Minibinder mutations against a bacterial protein-tyrosine-phosphatase

The target is a bacterial protein-tyrosine-phosphatase.

Target sequence: MGKDLVGDCRVVDIHCHLLPDMDDGARSWEESLKMARIASESGINTVVATPHWIQGTVWEPNPDVVRKKVSELNELLCKNCIPLSVFPGMEIGISENVVELVSSGRVLTLAEGRYVLVEVPFFSLPVGIEEVVYRLVDRGFFPILAHPERSRDIQKNPKRICDLVDNGALIQITAGSLCGCFGGKAKKCALELIELDAVHIVASDAHSSDKRPPLLSKAMDIVKRIKGIEYTNRLLLNASRCLG

Starting binder sequence: METPEERRERRKRLLRQARNALLHIANRAEDQIQGGDDERAEPNLKQLRRLLESVIEIVEEARR

Structure prediction before any mutation:
């Protein structure tokens, strides 16, 4: 992957659940370090840590806790000679008040910039998702919709994503979907979204060191074979822009 | 003392909250099952069952 890319292009994974004891991702600092080493050895330079923030559940972490754990992880990475940088962020469960949550600082943007990672539900798109996208854009944010290829509504009608993109949404598909790890429907939908020119970012959405590791390389090789190196480099550039 | 209308509105709120919780927990379990992590999904599936039982109790009490 890195050999075919522009030399200054960073390999950034914007969607990774590698902080310990935050959600259904990493279970311990030991697992966090294993995930980080896997990411680094496979060519990833930078990760945005995106624990879940879901209104009304036990997963409503304080931003300061996320920042502190990111700082602690970076210190551990340095001590263990793992050449990876980690930035704070969140994967925010979609709700009608996401704009207020972001504006008030109750939730984190990616790398404390203007990009907002919003989780698309797997069973159906919520009524009003277009309004959420519009309001975020109107406030000067860049909404990134996570893994819509895994949504049954999008799988049934991938063209629905084009209306959201036209309204300013960026689309992140999961590397594992391209590789078939989430089933044939997700893989087919991911490829259809690429064909529609609707995909902006590929990210791991990693949750563990064993079953869902932070890997991008196989997915990016698939993209390169289908769309060529210029398109692939644009996906990498888009991900690096989320850092500021 | 809660009026009949106040009781009806409280039950509507509780059912809406339970629906939202059920959807979020189901979404977590689906993600984990799709990703091959059935062990991480198991607590969410148990919680789904408990929440569904609570919804049934709310509806049954409304019939009294």

The structures and binding effects described here, however plausible, are computed predictions and not measurements.

The first mutant, H to F at position 24, is computed against the starting design and comes out positive for binding. At this site in the binder's first helix, H24 touches only target I54, whereas F24 also reaches G93, I94, E119, V120 and P121. The nonpolar ring probably fills this largely hydrophobic pocket better. Binder R16 also gains a salt bridge to target E96, and binder N20 a hydrogen bond to the backbone of target I94. This mutant becomes the incumbent, the design that later mutants are built from and compared with.

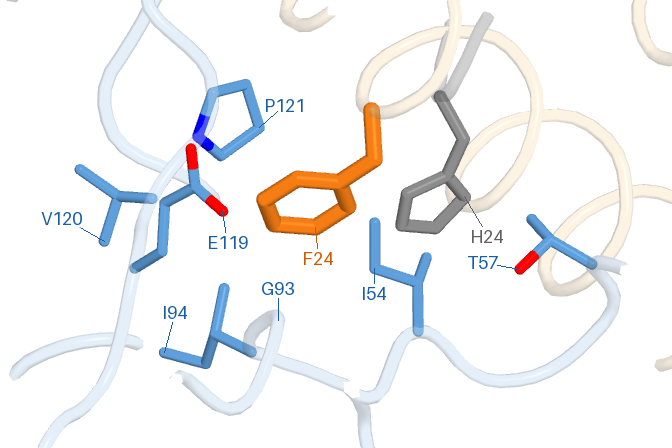
H to F at position 24 near target I54, I94, V120 and P121, with the old side chain gray, the new one orange and target residues blue. Here and below, any dashes link polar atoms that lie close in one sampled model; the description keeps to bonds found in a majority of the models.

Basically, F to R at position 24 pushes predicted binding far downward. R24 leaves the pocket for target T57, the binder shifts, and the new links from binder R16 and N20 disappear. Burying a charge among these nonpolar groups is likely too costly, and F24 stays.

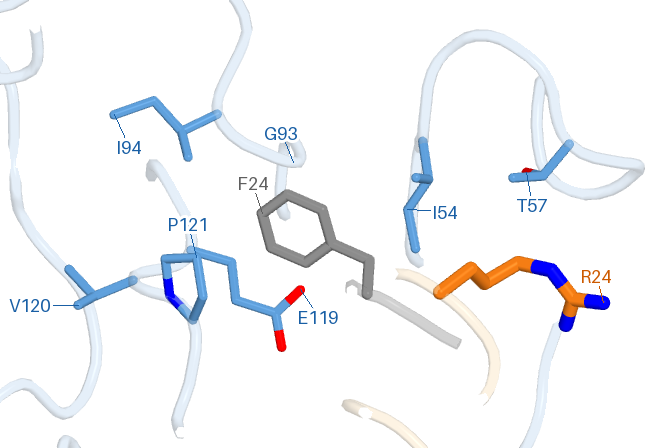
F to R at position 24, with target I54, T57, I94 and P121.

For N to F at position 20, E to R at position 30 and G to D at position 35 together, the predicted binding call is about unchanged from the incumbent. F20 trades the hydrogen bond to target I94 for contact with S95 and P126. R30 loses the salt bridge to target R152 and only grazes F122, while D35, in the binder's loop, makes a backbone hydrogen bond to target K211 and touches R212. Gains and losses may cancel, and none of the three is kept.

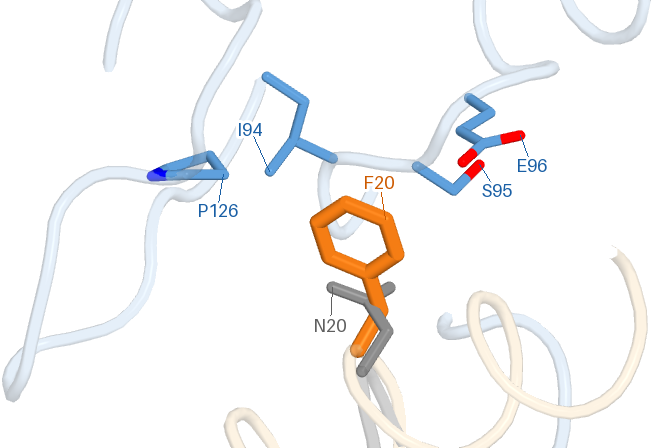
N to F at position 20, with target I94, S95, E96 and P126.

In the mutant with N to Y at position 27, predicted recognition of the target is poorer than in the incumbent. Y27 still lies against target P121 and F122 and adds E119, but it loses the hydrogen bond from binder N27 to the F122 backbone. A short polar side chain seems to suit this spot better than a bulky ring.

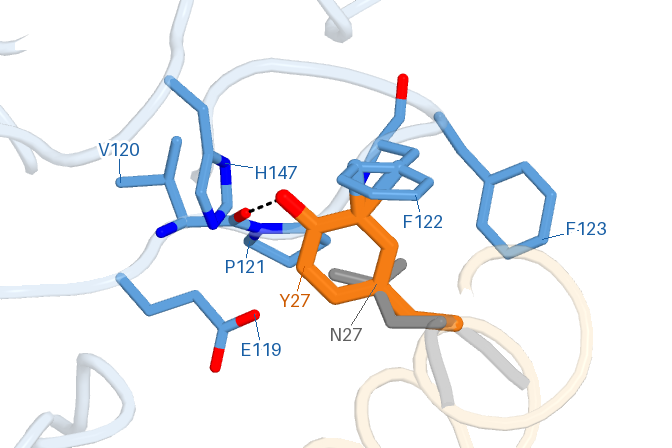
N to Y at position 27, with target E119, P121 and F122.

The next mutant is built from the incumbent with A to D at position 21, R to E at position 28 and D to E at position 31. It is predicted to be much the weaker binder, and no reliable bound arrangement emerges. In the incumbent, binder A21 touches target G56, binder R28 forms salt bridges with target D24 and E119, and binder D31 pairs with target R150 and R212. Reversing the charge at 28 beside two acids is a plausible cause, but the three mutations cannot be separated.

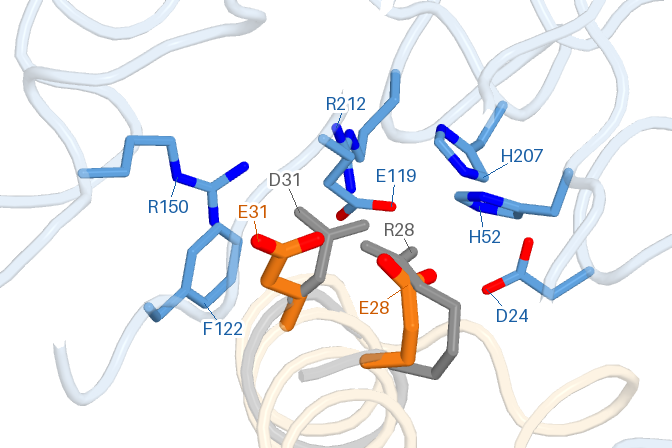
R to E at position 28 and D to E at position 31, laid onto the incumbent's pose near target D24, E119, R150 and R212.

Computed against the incumbent, F to Q at position 24 is strongly negative for binding. Q24 retains only target I54 from the pocket, and binder L23 loses its contact with target P121. Even an uncharged polar group appears to be a poor substitute for the ring.

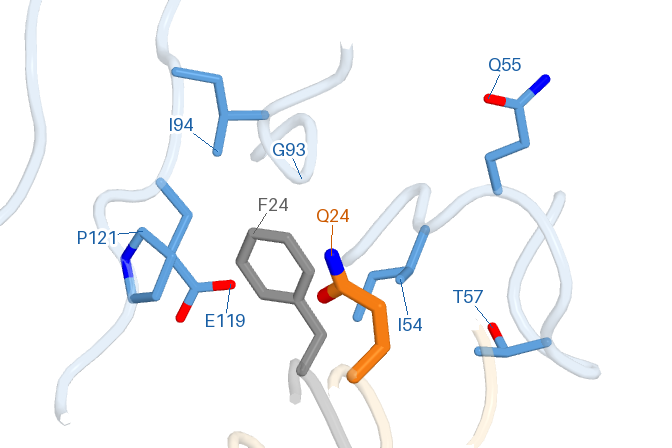
F to Q at position 24, with target I54, G93, I94 and P121.

F to L at position 24 moves predicted binding essentially nowhere. L24 keeps all the pocket contacts except target I94, which binder N20 now rests against. The pocket therefore seems to need hydrophobic bulk more than aromaticity. With no gain, the incumbent keeps F24.

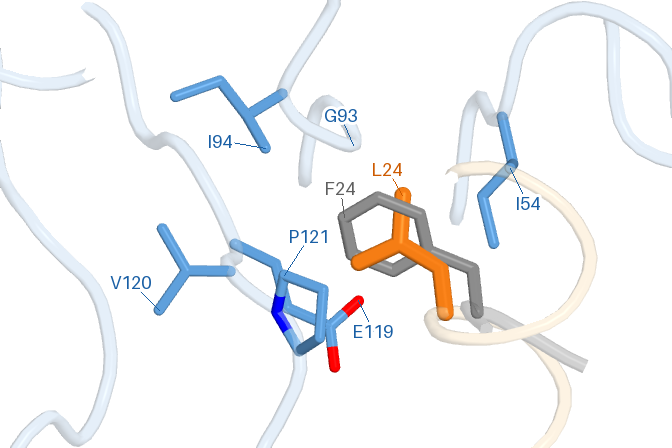
F to L at position 24, with target I54, G93, V120 and P121.

For Q to H at position 34, the predicted binding call is about level with the incumbent. Near the end of the first helix, H34 gives up a hydrogen bond to target R150 and leans on target F182 instead. The exchange looks even, and Q34 remains.

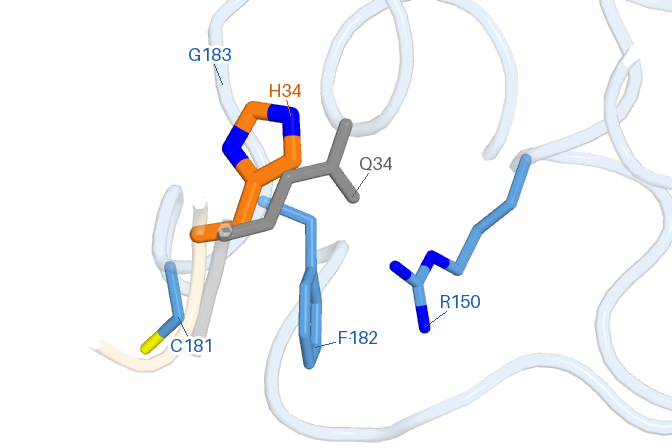
Q to H at position 34, with target R150 and F182.

With A to S at position 21, N to Y at position 27 and Q to Y at position 47, predicted recognition is far poorer than in the incumbent. The mutant cannot be placed on the target with confidence, so its contacts are unknown. The original residues touch target G56 (from position 21), P121 and F122 (from 27) and V58 (from 47). Y27 is unfavorable on its own, but the share of the other two mutations is unclear.

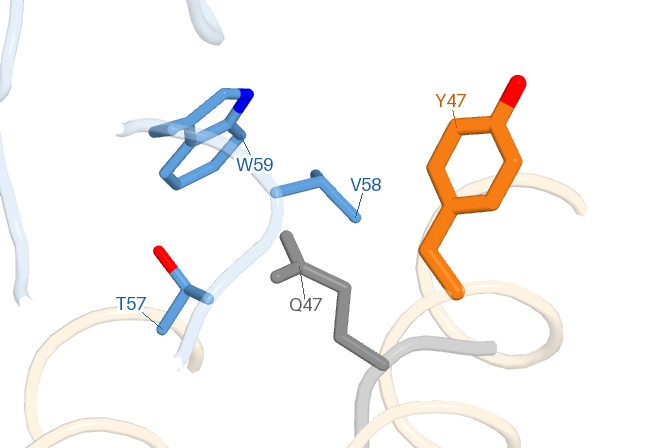
Q to Y at position 47, laid onto the incumbent's pose beside target T57, V58 and W59.

Built from the incumbent, the mutant with Q to H at position 47 is predicted to be much the stronger binder. In the second helix, Q47 touches target V58 and hydrogen-bonds to its backbone. H47 instead bonds to the backbone of target D23 and lies against D23, D24 and W59, while binder R50 takes up contact with V58. A compact ring that can also hydrogen-bond probably suits this mixed polar and aromatic surface. This mutant is the new incumbent.

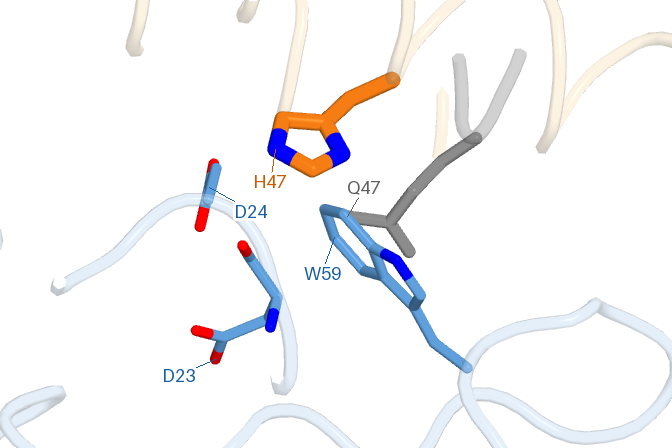
Q to H at position 47, with the old binder laid onto the new pose near target D23, D24 and W59.

Computed against this incumbent, Q to T at position 32 is roughly flat for binding. Neither side chain holds a lasting contact with the target, which likely explains the indifference. The mutation is not kept.

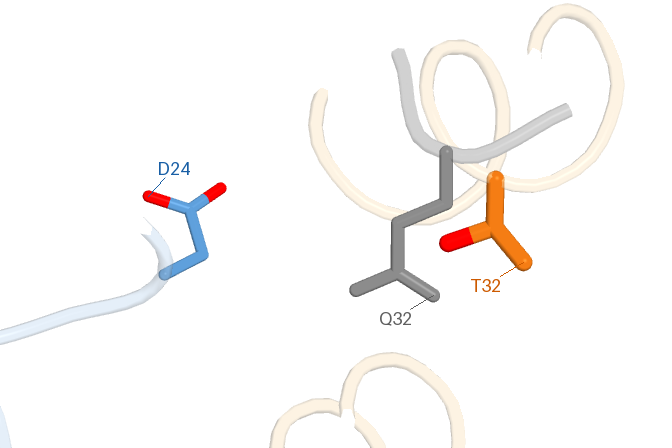
Q to T at position 32, with target D24.

R to K at position 28 pushes predicted binding sharply downward. K28 still touches target H52 and W59 and pairs with E119, but it loses the salt bridge to D24 and the hydrogen bond to H52. Binder N27 also loses its bonds to target E119 and V120. Positive charge alone is evidently not enough, perhaps because arginine's broad, flat tip can engage several partners at once.

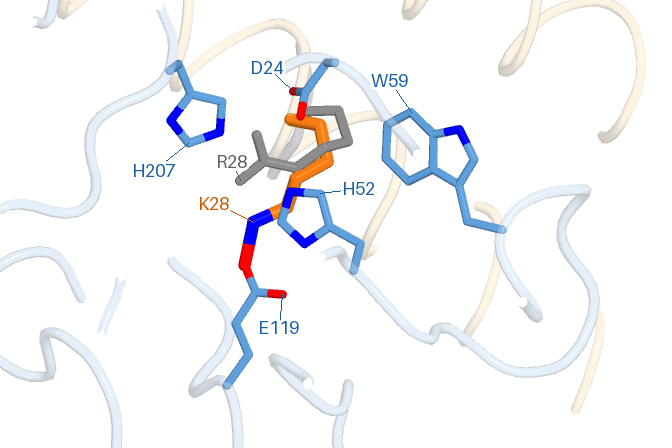
R to K at position 28, with target D24, H52, W59 and E119.

For S to I at position 54, the predicted binding call is weakened relative to the incumbent. Binder S54, in the second helix, sits against target T57 and hydrogen-bonds to the V58 backbone. Isoleucine has no hydroxyl to do this and only brushes target G56. Binder H47 also loses its bond to target D23, suggesting that the larger side chain disturbs how the helix sits.

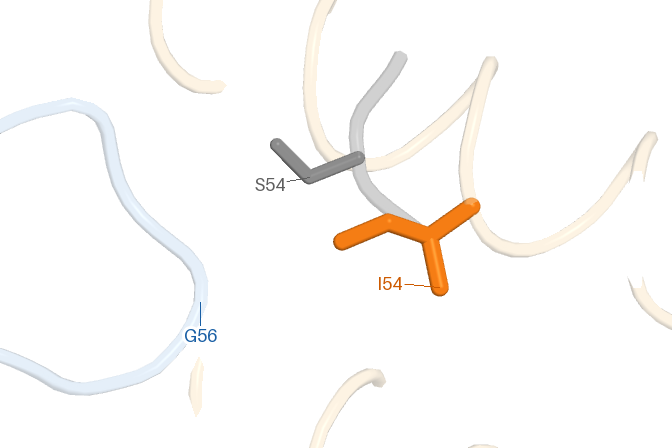
S to I at position 54, with the old binder laid onto the new pose near target G56.

In the mutant combining F to H at position 24, H to Q at position 47 and I to L at position 58, predicted recognition is far poorer than in the incumbent. The binder shifts, and H24 touches target I54, T57 and W59 instead of filling the pocket. Q47 and L58 make no stable contacts, whereas binder I58 rests on target G56. Undoing both earlier gains could account for the drop, so little can be said about L58.

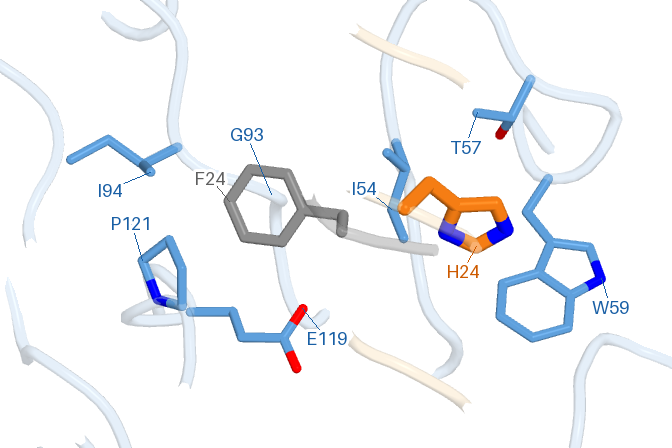
F to H at position 24, with target I54, T57, W59 and P121.

The mutant with G to I at position 35, built from the incumbent, is predicted to be the weaker binder by a wide margin. Binder G35 hardly reaches target K211, while I35 touches F182, K211 and R212, so the added contacts do not explain the loss. Since aspartate is tolerated here in an earlier combination, the trouble may be that a branched hydrophobic residue strains the loop or crowds these charged groups.

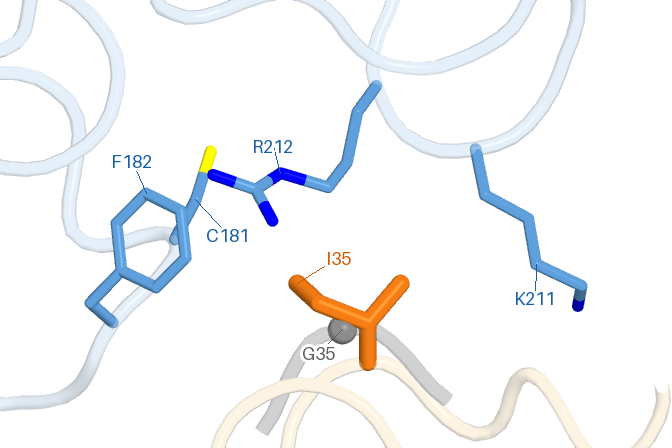
G to I at position 35, with target F182, K211 and R212.

Computed together against the incumbent, N to D at position 27, R to H at position 40 and R to A at position 50 are positive for binding. D27 keeps the hydrogen bond to the target F122 backbone, although it puts a negative charge near target E119, and binder R28 loses its salt bridge to that residue. H40 gives up bonds to the backbone of target D24 and G25, but replaces a like-charge pairing with target R27 by a hydrogen bond and stays in contact with target E31. A50 largely lets go of target V58, and binder D37 gains hydrogen bonds to target S208 and K211. Relief of repulsion at position 40 may help, though no mutation is isolated. All three pass into the new incumbent.

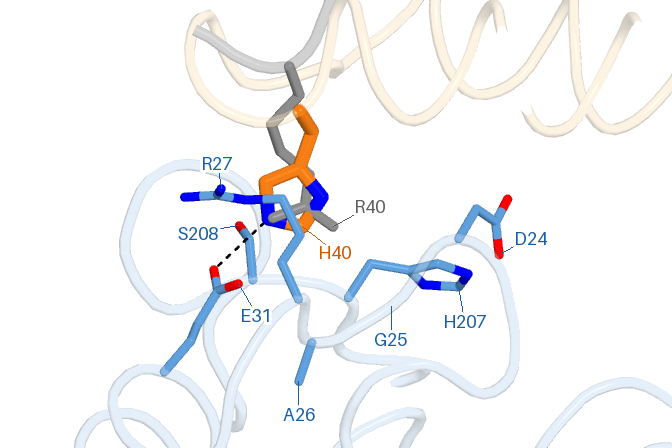
R to H at position 40, with target D24, G25, R27, E31 and S208.

Taken together, G to S at position 36, D to Y at position 37 and H to A at position 40 push predicted binding downward. S36, like the glycine, makes only glancing contact. Y37 loses the hydrogen bonds to target S208 and K211, and A40 those to target R27 and E31. Thinning this polar network probably causes the decline, and the incumbent stands.

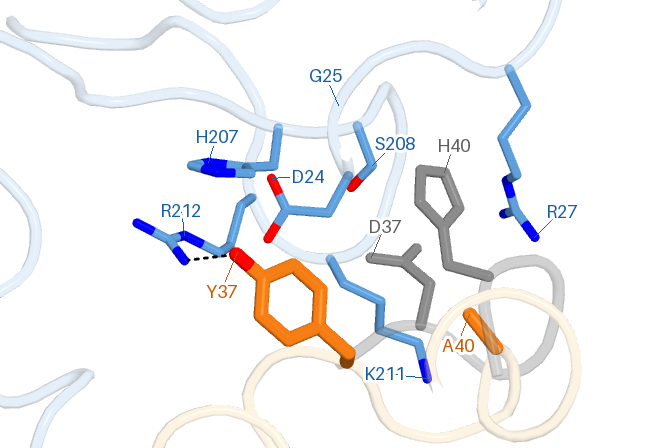
D to Y at position 37 and H to A at position 40, with target R27, H207, S208 and K211.

For E to P at position 30, the predicted binding call is greatly weakened relative to the incumbent. Binder E30 lies against target F122 and F123, while P30 holds no contact, and binder Q34 loses its bond to target R150. Arginine is tolerated here in combination, so proline's disruption of the helix is a likelier cause than the missing acid.

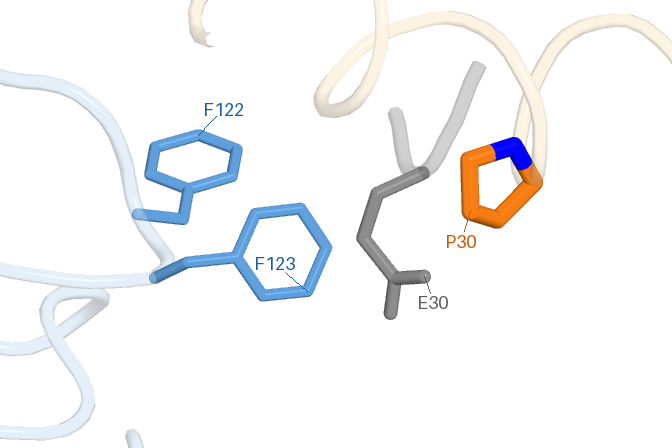
E to P at position 30, with target F122 and F123.

The best design overall carries H to F at position 24, N to D at position 27, R to H at position 40, Q to H at position 47 and R to A at position 50. Its modelled interface is confident, and it is predicted to bind far better than the starting design.

Final binder sequence: METPEERRERRKRLLRQARNALLFIADRAEDQIQGGDDEHAEPNLKHLRALLESVIEIVEEARR

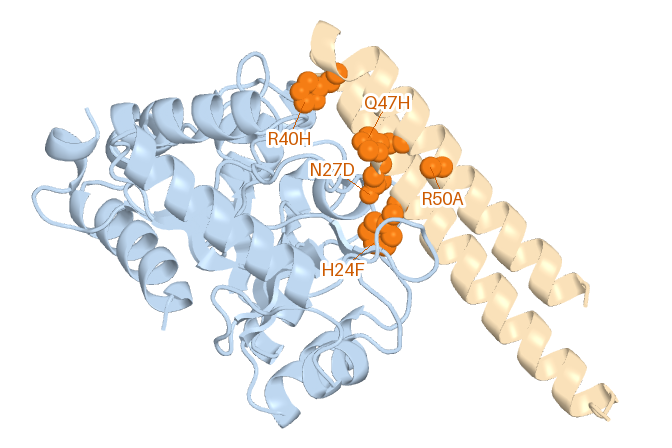
The final complex, with the target pale blue, the binder pale orange and side chains that differ from the start as orange spheres.

Against this target, the predictions favor a hydrophobic F or L at binder position 24, in the pocket around target I54, V120 and P121, and arginine at 28, beside target D24, H52 and W59. They favor histidine at 47 against target D23 and W59, a short N or D at 27 to bond with the target F122 backbone, and serine at 54 for the target V58 backbone. On less direct evidence, they favor keeping binder D31 paired with target R150 and R212, binder D37 bonded to target S208 and K211, and binder H40 against target R27 and E31. Positions 32 and 34 appear more forgiving. The choices to avoid are polar or charged residues at 24, tyrosine at 27, lysine and probably acids at 28, proline at 30, and isoleucine at 35 or 54.